The target is a VRR-NUC domain-containing protein from Candidatus Fonsibacter lacus. The site spans a largely hydrophobic set of strands, their adjoining loops and a helical flank bearing arginines. An 85-residue minibinder meets it with its second and third helices and the loop between them.

Target: MRYAKRRDNNHAEIVAALRKTGFEVIDFASAGHDIPDLLAIKPLRDGVAWAVWVEVKAKGGRLSDGQKRFQAIFQPRGEWYEARDAEEAVATLQAMYLKALHTEECV

Starting binder: MLRRILRRLRRMRRRVRRRLRRAAAAGSPPAARELEEMVEQLEALIKVVEKILEFSDRPRFRRGFFMEGLIQYLEEILAEKAAAQ

Backbone model:
Amino acid sequence: MRYAKRRDNNHAEIVAALRKTGFEVIDFASAGHDIPDLLAIKPLRDGVAWAVWVEVKAKGGRLSDGQKRFQAIFQPRGEWYEARDAEEAVATLQAMYLKALHTEECV
Amino acid sequence: MLRRILRRLRRMRRRVRRRLRRAAAAGSPPAARELEEMVEQLEALIKVVEKILEFSDRPRFRRGFFMEGLIQYLEEILAEKAAAQ
């Protein structure tokens, strides 16, 4: 994987990697207005799904005030992640998903 | 619940569009600009909700329960737009 990736390449790589891992991915990057770039979705049990909002940032990118507002609602629910790298995004979202899956089974 | 919020978003968009037309007719550029921004945000949120609802009709996801945060966020946005009237 190349070090100095353009934003478009980083976004596409993250989407492709998440889909390969078994996430359905809805790409909202063109929506704007503080909506995170991606919504990643994976089933927890028959007919019930877990989802996480994914904000894609280039190295050094920062959240706007509106993005922080979105983060404040979703991050405590385990439903928000800021992605800068495809491999790290896959590993992190899988860990978050497994935590959500175990919570469902224990309840 | 998300379908009910979609109806509220669409109703708010219609209301703000009417106010925009009146502000434009009255020659009030700052008010018209602010209302245009509100319409654009509502349009973006409507597209997001429509896409999620489309996805939730799939057999694997038709019972989706992951939307509490989204509902909270959208209700806060709707309340702000209503208060700005």

The structures are predictions, and every judgment of binding comes from calculation, not experiment. Each mutant is built on and compared with the reference, the best design so far, initially the starting binder.

The first mutant combines p.Lys51Ile and p.Arg62Tyr. Binder Lys51, in the second helix, lies against target Ile26 and Phe28, while loop residue Arg62 grazes target Gly47. The pair ranks worse. Ile51 reaches only Phe28, Tyr62 makes glancing contacts, and binder Glu76 loses its salt bridge to target Arg69, so shorter reach may be only part of the cost.

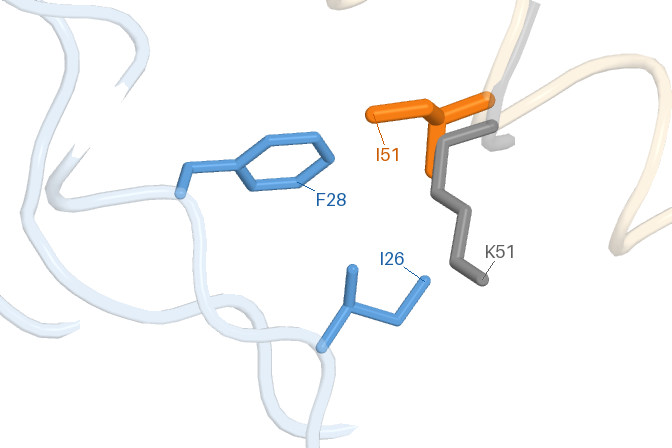
The p.Lys51Ile mutation beside target Ile26 and Phe28, with the old side chain gray, the new one orange and target residues blue. Throughout, dashed lines are the polar contacts of just the one model drawn; the text goes by what most predictions agree on, which may be fewer bonds.

Next, p.Arg62Asp accompanies p.Tyr73Phe, which alters a third-helix ring resting on target Phe70 and Ile73. The modelled interface deteriorates sharply. Phe73 actually adds target Arg69 and Phe74, but Asp62 has no steady partner and the Glu76 bridge breaks. The charge reversal could be responsible, though the contacts hardly explain so large a drop.

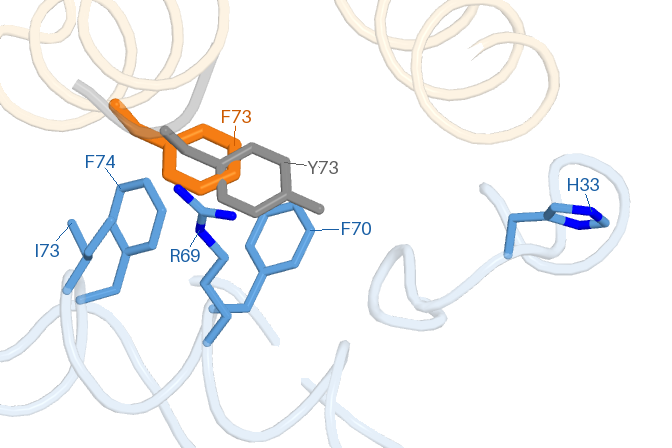
The p.Tyr73Phe mutation with target Arg69, Phe70, Ile73 and Phe74.

Another mutant carries p.Phe61Trp, p.Arg62Phe and p.Glu80Ser. In the binder's loop, Phe61 covers target Glu24, Ile41, Pro43 and Ala49; in its third helix, Glu80 pairs with target Arg69. The calculation disfavors this set. Trp61 settles on target Gly47 and Ala49, and Phe62 takes over Ile41. Ser80 loses its partner, and the bridges from binder Glu68 and Glu76 also go, probably outweighing the new contacts.

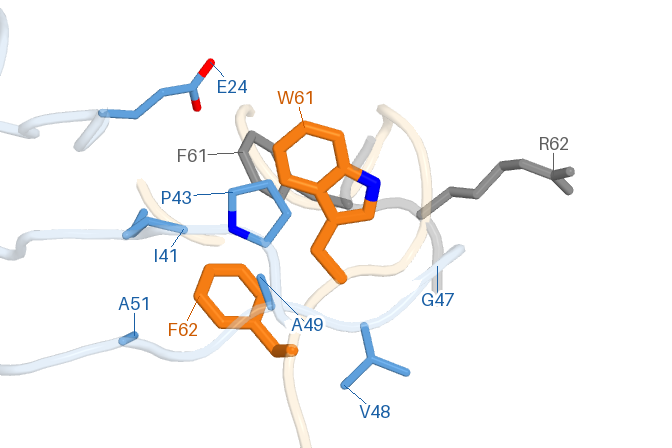
The p.Phe61Trp and p.Arg62Phe mutations near target Ile41, Gly47, Ala49 and Ala51.

With p.Phe61Tyr come p.Arg63Pro and p.Gln72Asn. Binder Arg63 shares a backbone hydrogen bond with target Gly47, and Gln72 touches target Ile73 and hydrogen-bonds to Arg77. The combination is predicted to diminish binding. Tyr61 preserves the ring's contacts, whereas Pro63 and Asn72 disengage. Those two are the likelier causes, since proline has no amide hydrogen and asparagine is shorter than glutamine.

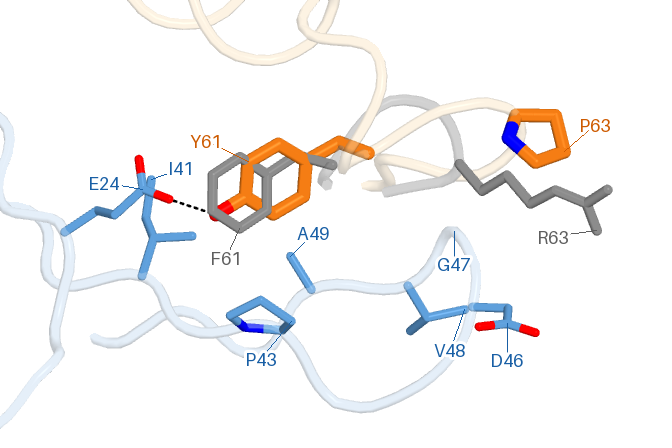
The p.Phe61Tyr and p.Arg63Pro mutations near target Ile41, Pro43, Gly47 and Ala49.

The pair p.Phe61Lys and p.Phe65His replaces two loop rings, the second of which leans on target Val48. This mutant ranks worse. Lys61 merely brushes target Gly47 and Val48, and His65 skims target Arg77 and Glu79. Polar side chains seem poor substitutes on this hydrophobic surface.

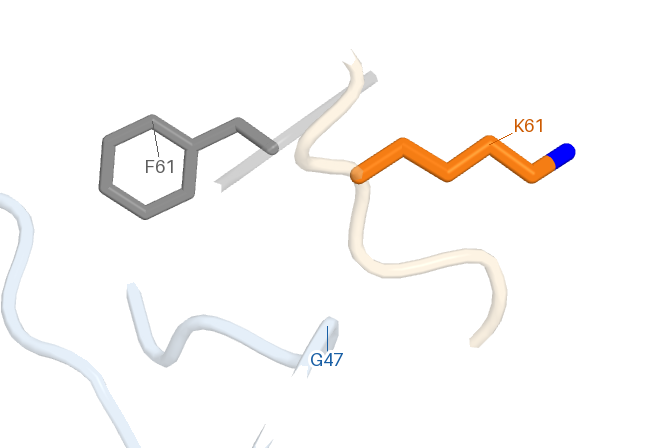
The p.Phe61Lys mutation near target Gly47, with the old binder laid onto the new pose.

In p.Ala44Met, p.Arg60Met and p.Glu76Trp, the outgoing residues respectively touch target His33, pair with Glu24 and pair with Arg69. The modelled interface deteriorates. Each replacement still touches the same partner, but two salt bridges have become simple packing, apparently a poor trade against charged residues.

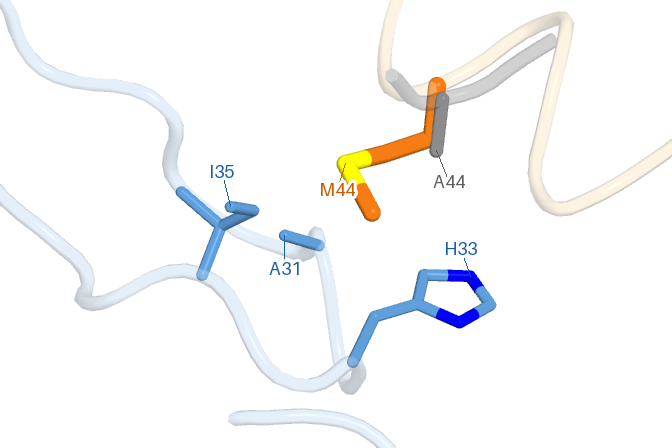
The p.Ala44Met mutation beside target Ala31, His33 and Ile35.

Binder Lys51, lying across target Ile26 and Phe28, now undergoes p.Lys51Ser, together with p.Ile77Leu at a position just reaching target Arg69. The result is disfavored by the calculation. Leu77 remains marginal, and Ser51 keeps only Phe28. As with isoleucine at 51, the Glu76 bridge also disappears, so either loss could matter.

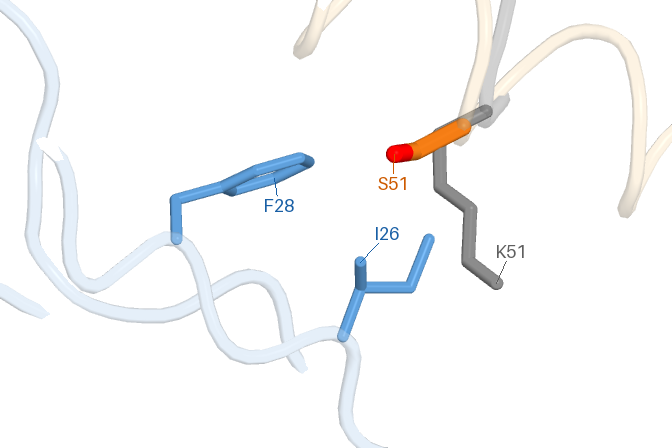
The p.Lys51Ser mutation beside target Ile26 and Phe28.

Then come p.Val48Ala, p.Arg63Ile and p.Phe65Trp. Binder Val48 sits on target Phe28 and Ile35, while Arg63 and Phe65 hold the target loop at Gly47 and Val48. Together they are predicted to diminish binding greatly. Ala48 keeps both partners with less bulk, Ile63 loses the backbone bond, and Trp65 moves to target Leu44, Trp50 and Glu79. Thinner helix packing and a rearranged loop may both contribute.

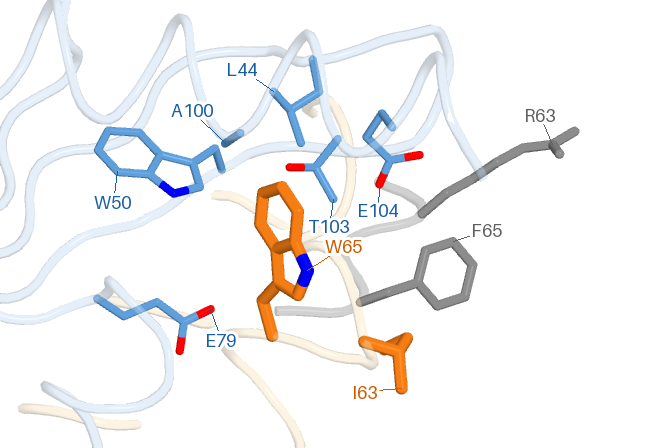
The p.Phe65Trp and p.Arg63Ile mutations with target Leu44, Trp50 and Glu79, the old binder laid onto the new pose.

The set p.Arg58Val, p.Gly64Glu and p.Glu68Lys alters, in order, a faint contact with target Glu24, a backbone bond to Gly47 and a salt bridge to Arg77. It ranks far worse. Val58 and Glu64 have no lasting contacts, and Lys68 puts like charge near Arg77. The loop may also need glycine's unusual backbone freedom.

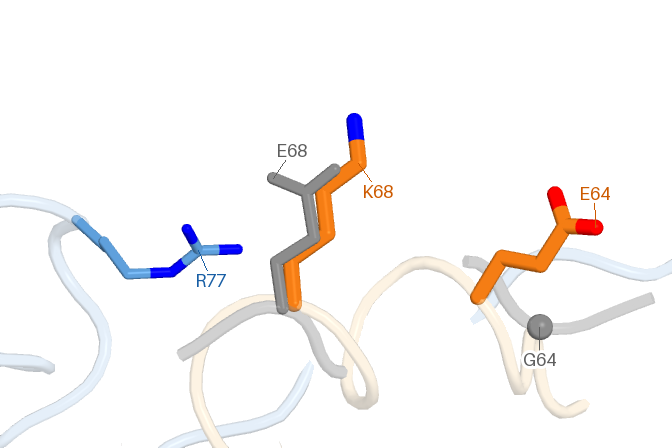
The p.Gly64Glu and p.Glu68Lys mutations with target Arg77, the old binder laid onto the new pose.

Next are p.Gln41His and p.Pro59Tyr. Binder Gln41 rests on target His33, and Pro59, in the loop, only grazes target Gly47. The modelled interface improves, and this mutant becomes the reference. His41 keeps the His33 contact, while Tyr59 lies on target Pro43, Gly47 and Ala49. The pose shifts: binder Arg60 forms backbone bonds with Gly47 and Ala49, and Phe61 trades target Glu24, Ile41 and Pro43 for Ala51. The tyrosine plausibly reseats the loop along the strand, although it is not tested alone.

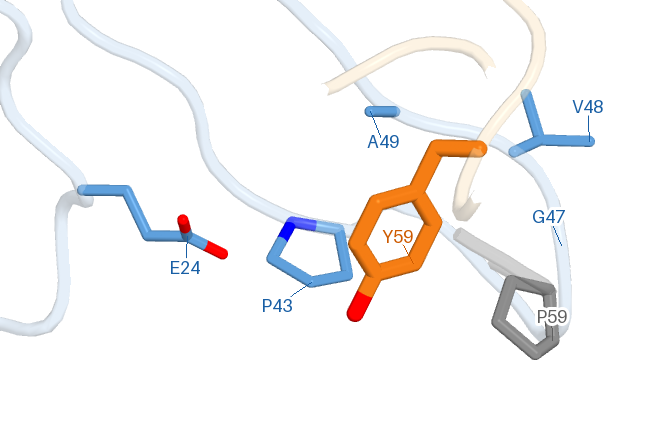
The p.Pro59Tyr mutation with target Pro43, Gly47 and Ala49, the old binder laid onto the new pose.

On that background come p.Val16Thr, p.Glu36Gln and p.Glu37Asp. Of the original residues, only Glu37 engages the target, through a hydrogen bond to His33. Predicted binding is essentially unchanged, and the reference stays. The shorter Asp37 just grazes His33 and the other two remain off the interface, suggesting that this peripheral bond counts for little.

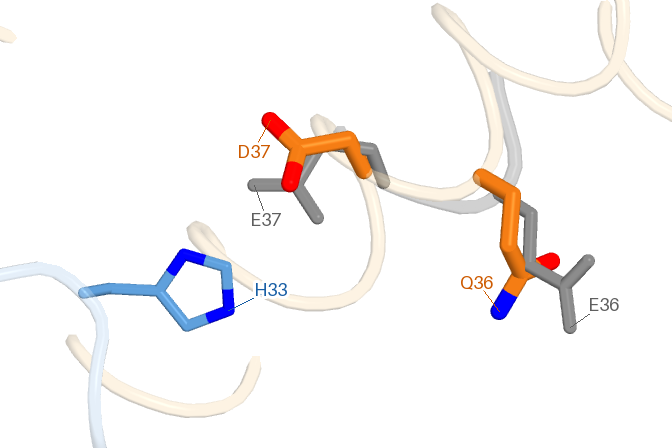
The p.Glu37Asp and p.Glu36Gln mutations with target His33.

Another mutant joins p.Phe65Tyr to p.Leu70Gln. Binder Phe65 now lies against target Arg77 and Glu79, its backbone bonded to Arg77, while Leu70 lightly touches target Trp53 and Phe74. The calculation disfavors the pair. Gln70 packs against Phe74, but Tyr65 drifts to weak contacts around target Leu44 and Val48, and binder Arg60 loses its bond to Gly47. Even an added hydroxyl may unsettle this loop.

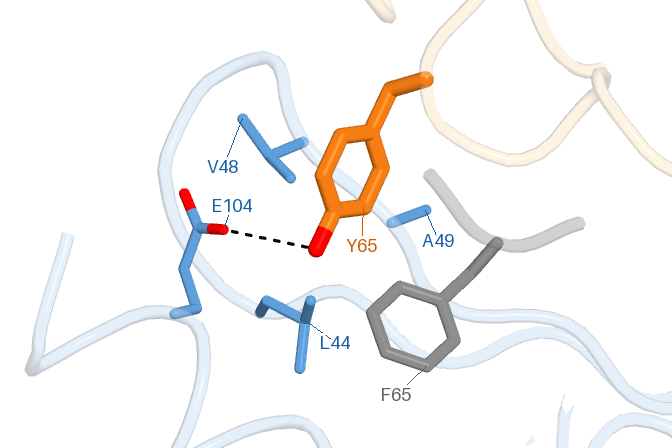
The p.Phe65Tyr mutation with target Leu44, Val48, Ala49 and Glu104, the old binder laid onto the new pose.

In p.Lys47Leu, p.Phe55Val and p.Gln72Glu, binder Lys47 has no steady partner, Phe55 covers target Glu24, Ile41 and Ala49, and Gln72 rests on target Ile73. These mutations are predicted to boost binding, and all three enter the reference. Leu47 brushes target Phe28 and Ala31, Val55 keeps only Ile41, and Glu72 adds a salt bridge to target Arg77. That bridge is an attractive explanation, but it cannot be separated from the other changes. The gain comes despite binder Lys51 leaving target Ile26, so that contact appears dispensable.

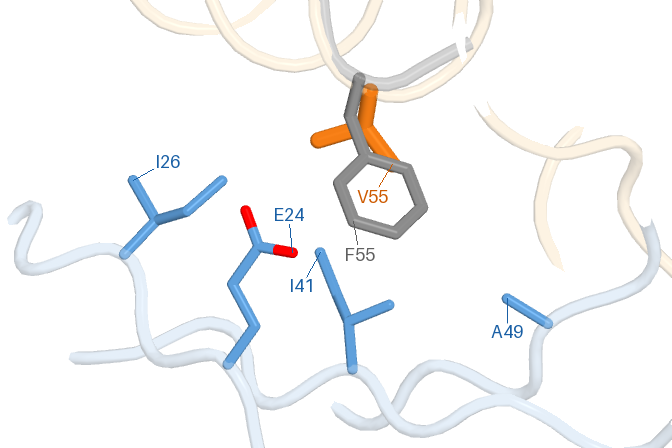
The p.Phe55Val mutation with target Glu24, Ile26, Ile41 and Ala49.

At either end of the second helix's contact face, p.His41Thr alters the residue against target His33, and p.Arg58Tyr one now paired with target Glu24. The mutant ranks worse. Thr41 scarcely reaches His33, and Tyr58 gives up the salt bridge. Binder Ile52 also leaves target Leu39 and Trp53, as though the helix had loosened.

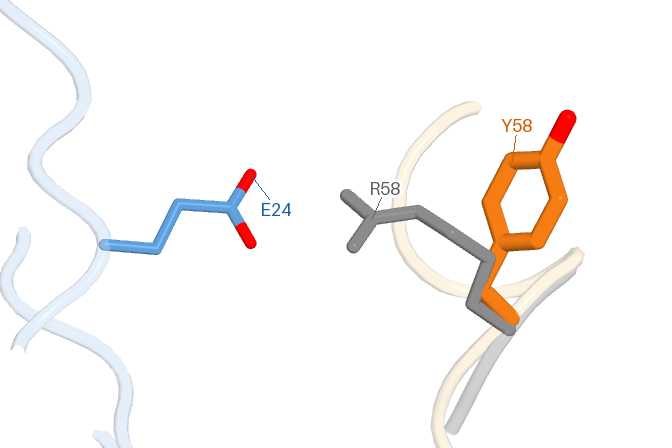
The p.Arg58Tyr mutation with target Glu24.

The mutations p.Glu40Gln, p.Val55Thr and p.Arg60Val affect, respectively, a slight contact with target His33, packing against Ile41, and the backbone bonds to Gly47 and Ala49. The modelled interface deteriorates. Gln40 and Thr55 keep their contacts, but Val60 retains only the Ala49 bond, and binder Arg62 loses a salt bridge to target Glu79. Branching at 60 may distort the loop, and threonine brings a hydroxyl to a nonpolar contact.

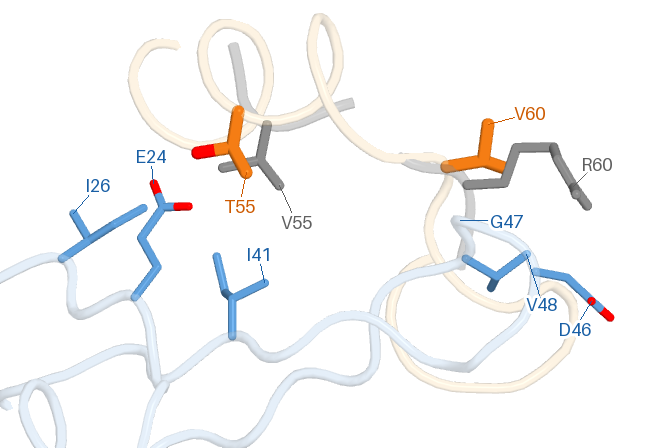
The p.Arg60Val and p.Val55Thr mutations near target Ile26, Ile41 and Gly47.

With p.Glu37Arg, p.Ala44Leu and p.Leu70Phe, three side chains grow. Binder Glu37 skims target His33, Ala44 fits against Ala31 and His33, and Leu70 grazes Trp53 and Phe74. The set is predicted to diminish binding. Arg37 stays marginal, Leu44 trades target Ala31 for Ile35, and Phe70 engages both aromatic partners more fully. With contacts mostly gained, the cause is unclear, though crowding is possible.

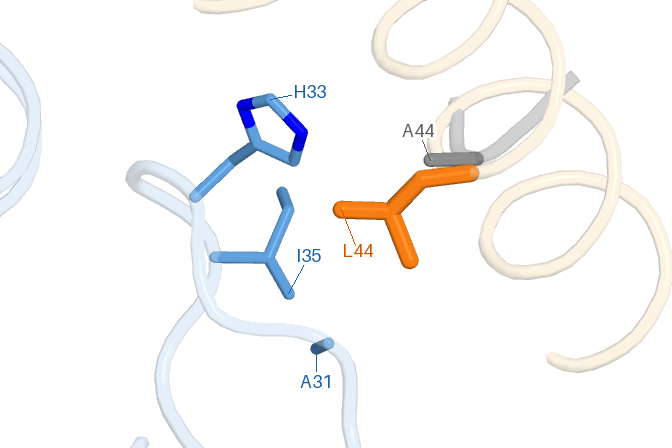
The p.Ala44Leu mutation beside target Ala31, His33 and Ile35.

Back in the loop are p.Tyr59Leu and p.Arg62Leu. Binder Tyr59 covers target Pro43 and Ala49, while Arg62 lies along target Leu44 and pairs with Glu79. The calculation strongly disfavors this mutant. Leu59 makes only faint contacts, Leu62 moves to Ala49 without a salt bridge, and binder Arg60 and Phe61 both lose their hold on that residue. Leucine seems unable to stand in for the ring, the charge or both.

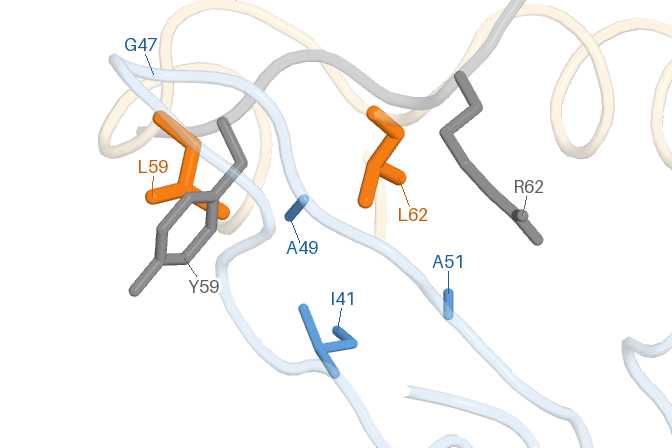
The p.Arg62Leu and p.Tyr59Leu mutations with target Ile41, Gly47, Ala49 and Ala51, the old binder laid onto the new pose.

The pair p.Ala44Trp and p.Gly64Arg replaces the methyl against target Ala31 and His33 and the glycine whose backbone now bonds to target Arg77. It ranks far worse. Trp44 spreads over target Ser30, His33 and Ile35, Arg64 detaches, and the bridge from binder Arg62 to target Glu79 breaks. Since both charges at 64 accompany large drops, losing glycine may matter more than charge, though bulk at 44 could contribute.

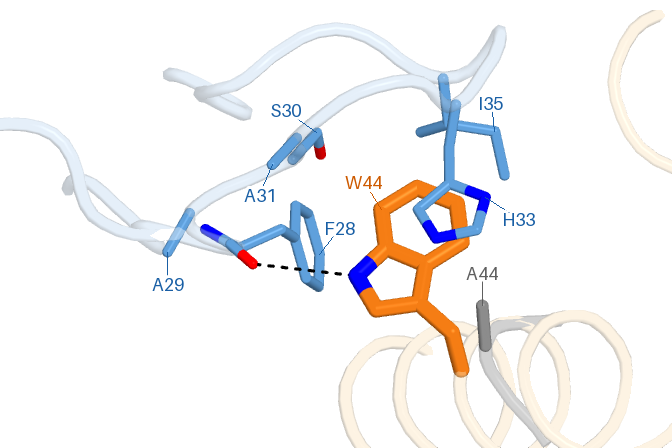
The p.Ala44Trp mutation near target Ser30, Ala31, His33 and Ile35.

The best design overall therefore carries p.Gln41His, p.Lys47Leu, p.Phe55Val, p.Pro59Tyr and p.Gln72Glu. It ranks far better than the start, with a confidently predicted interface.

Final binder: MLRRILRRLRRMRRRVRRRLRRAAAAGSPPAARELEEMVEHLEALILVVEKILEVSDRYRFRRGFFMEGLIEYLEEILAEKAAAQ

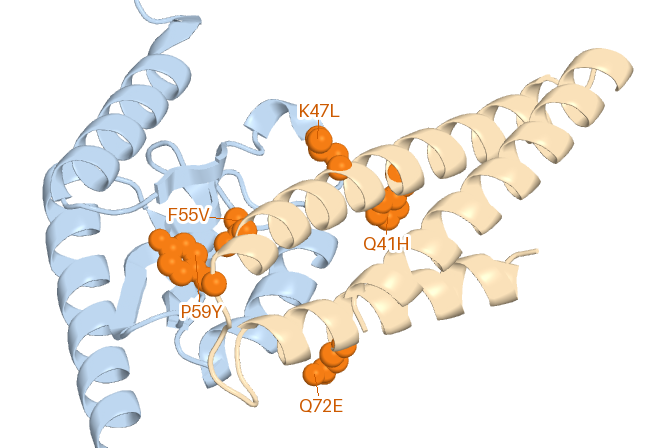
The whole final complex, with the target pale blue, the binder pale orange and side chains that differ from the start as orange spheres.

The predictions favor a binder that engages three regions, with the caveat that no mutation is tested alone. Along the second helix, they favor His41 and a small Ala44 against target His33, compact hydrophobic residues at 48, 52 and 55 over target Phe28, Ile35, Leu39, Trp53 and Ile41, and lysine retained at 51. In the loop, they favor aromatic rings at 59, 61 and 65, backbone bonds from Arg60 to target Gly47 and Ala49, and glycine at 64. Arginines at 58 and 62 answer target Glu24 and Glu79. On the third helix, Phe66 fills the hydrophobic patch around target Trp53 and Phe74, Tyr73 covers target Phe70 and Ile73, and glutamates at 72, 76 and 80 meet target Arg77 and Arg69. The mutations to avoid, on this computed evidence, are those that enlarge 44, replace Gly64 or Phe65, or give up salt bridges for extra packing.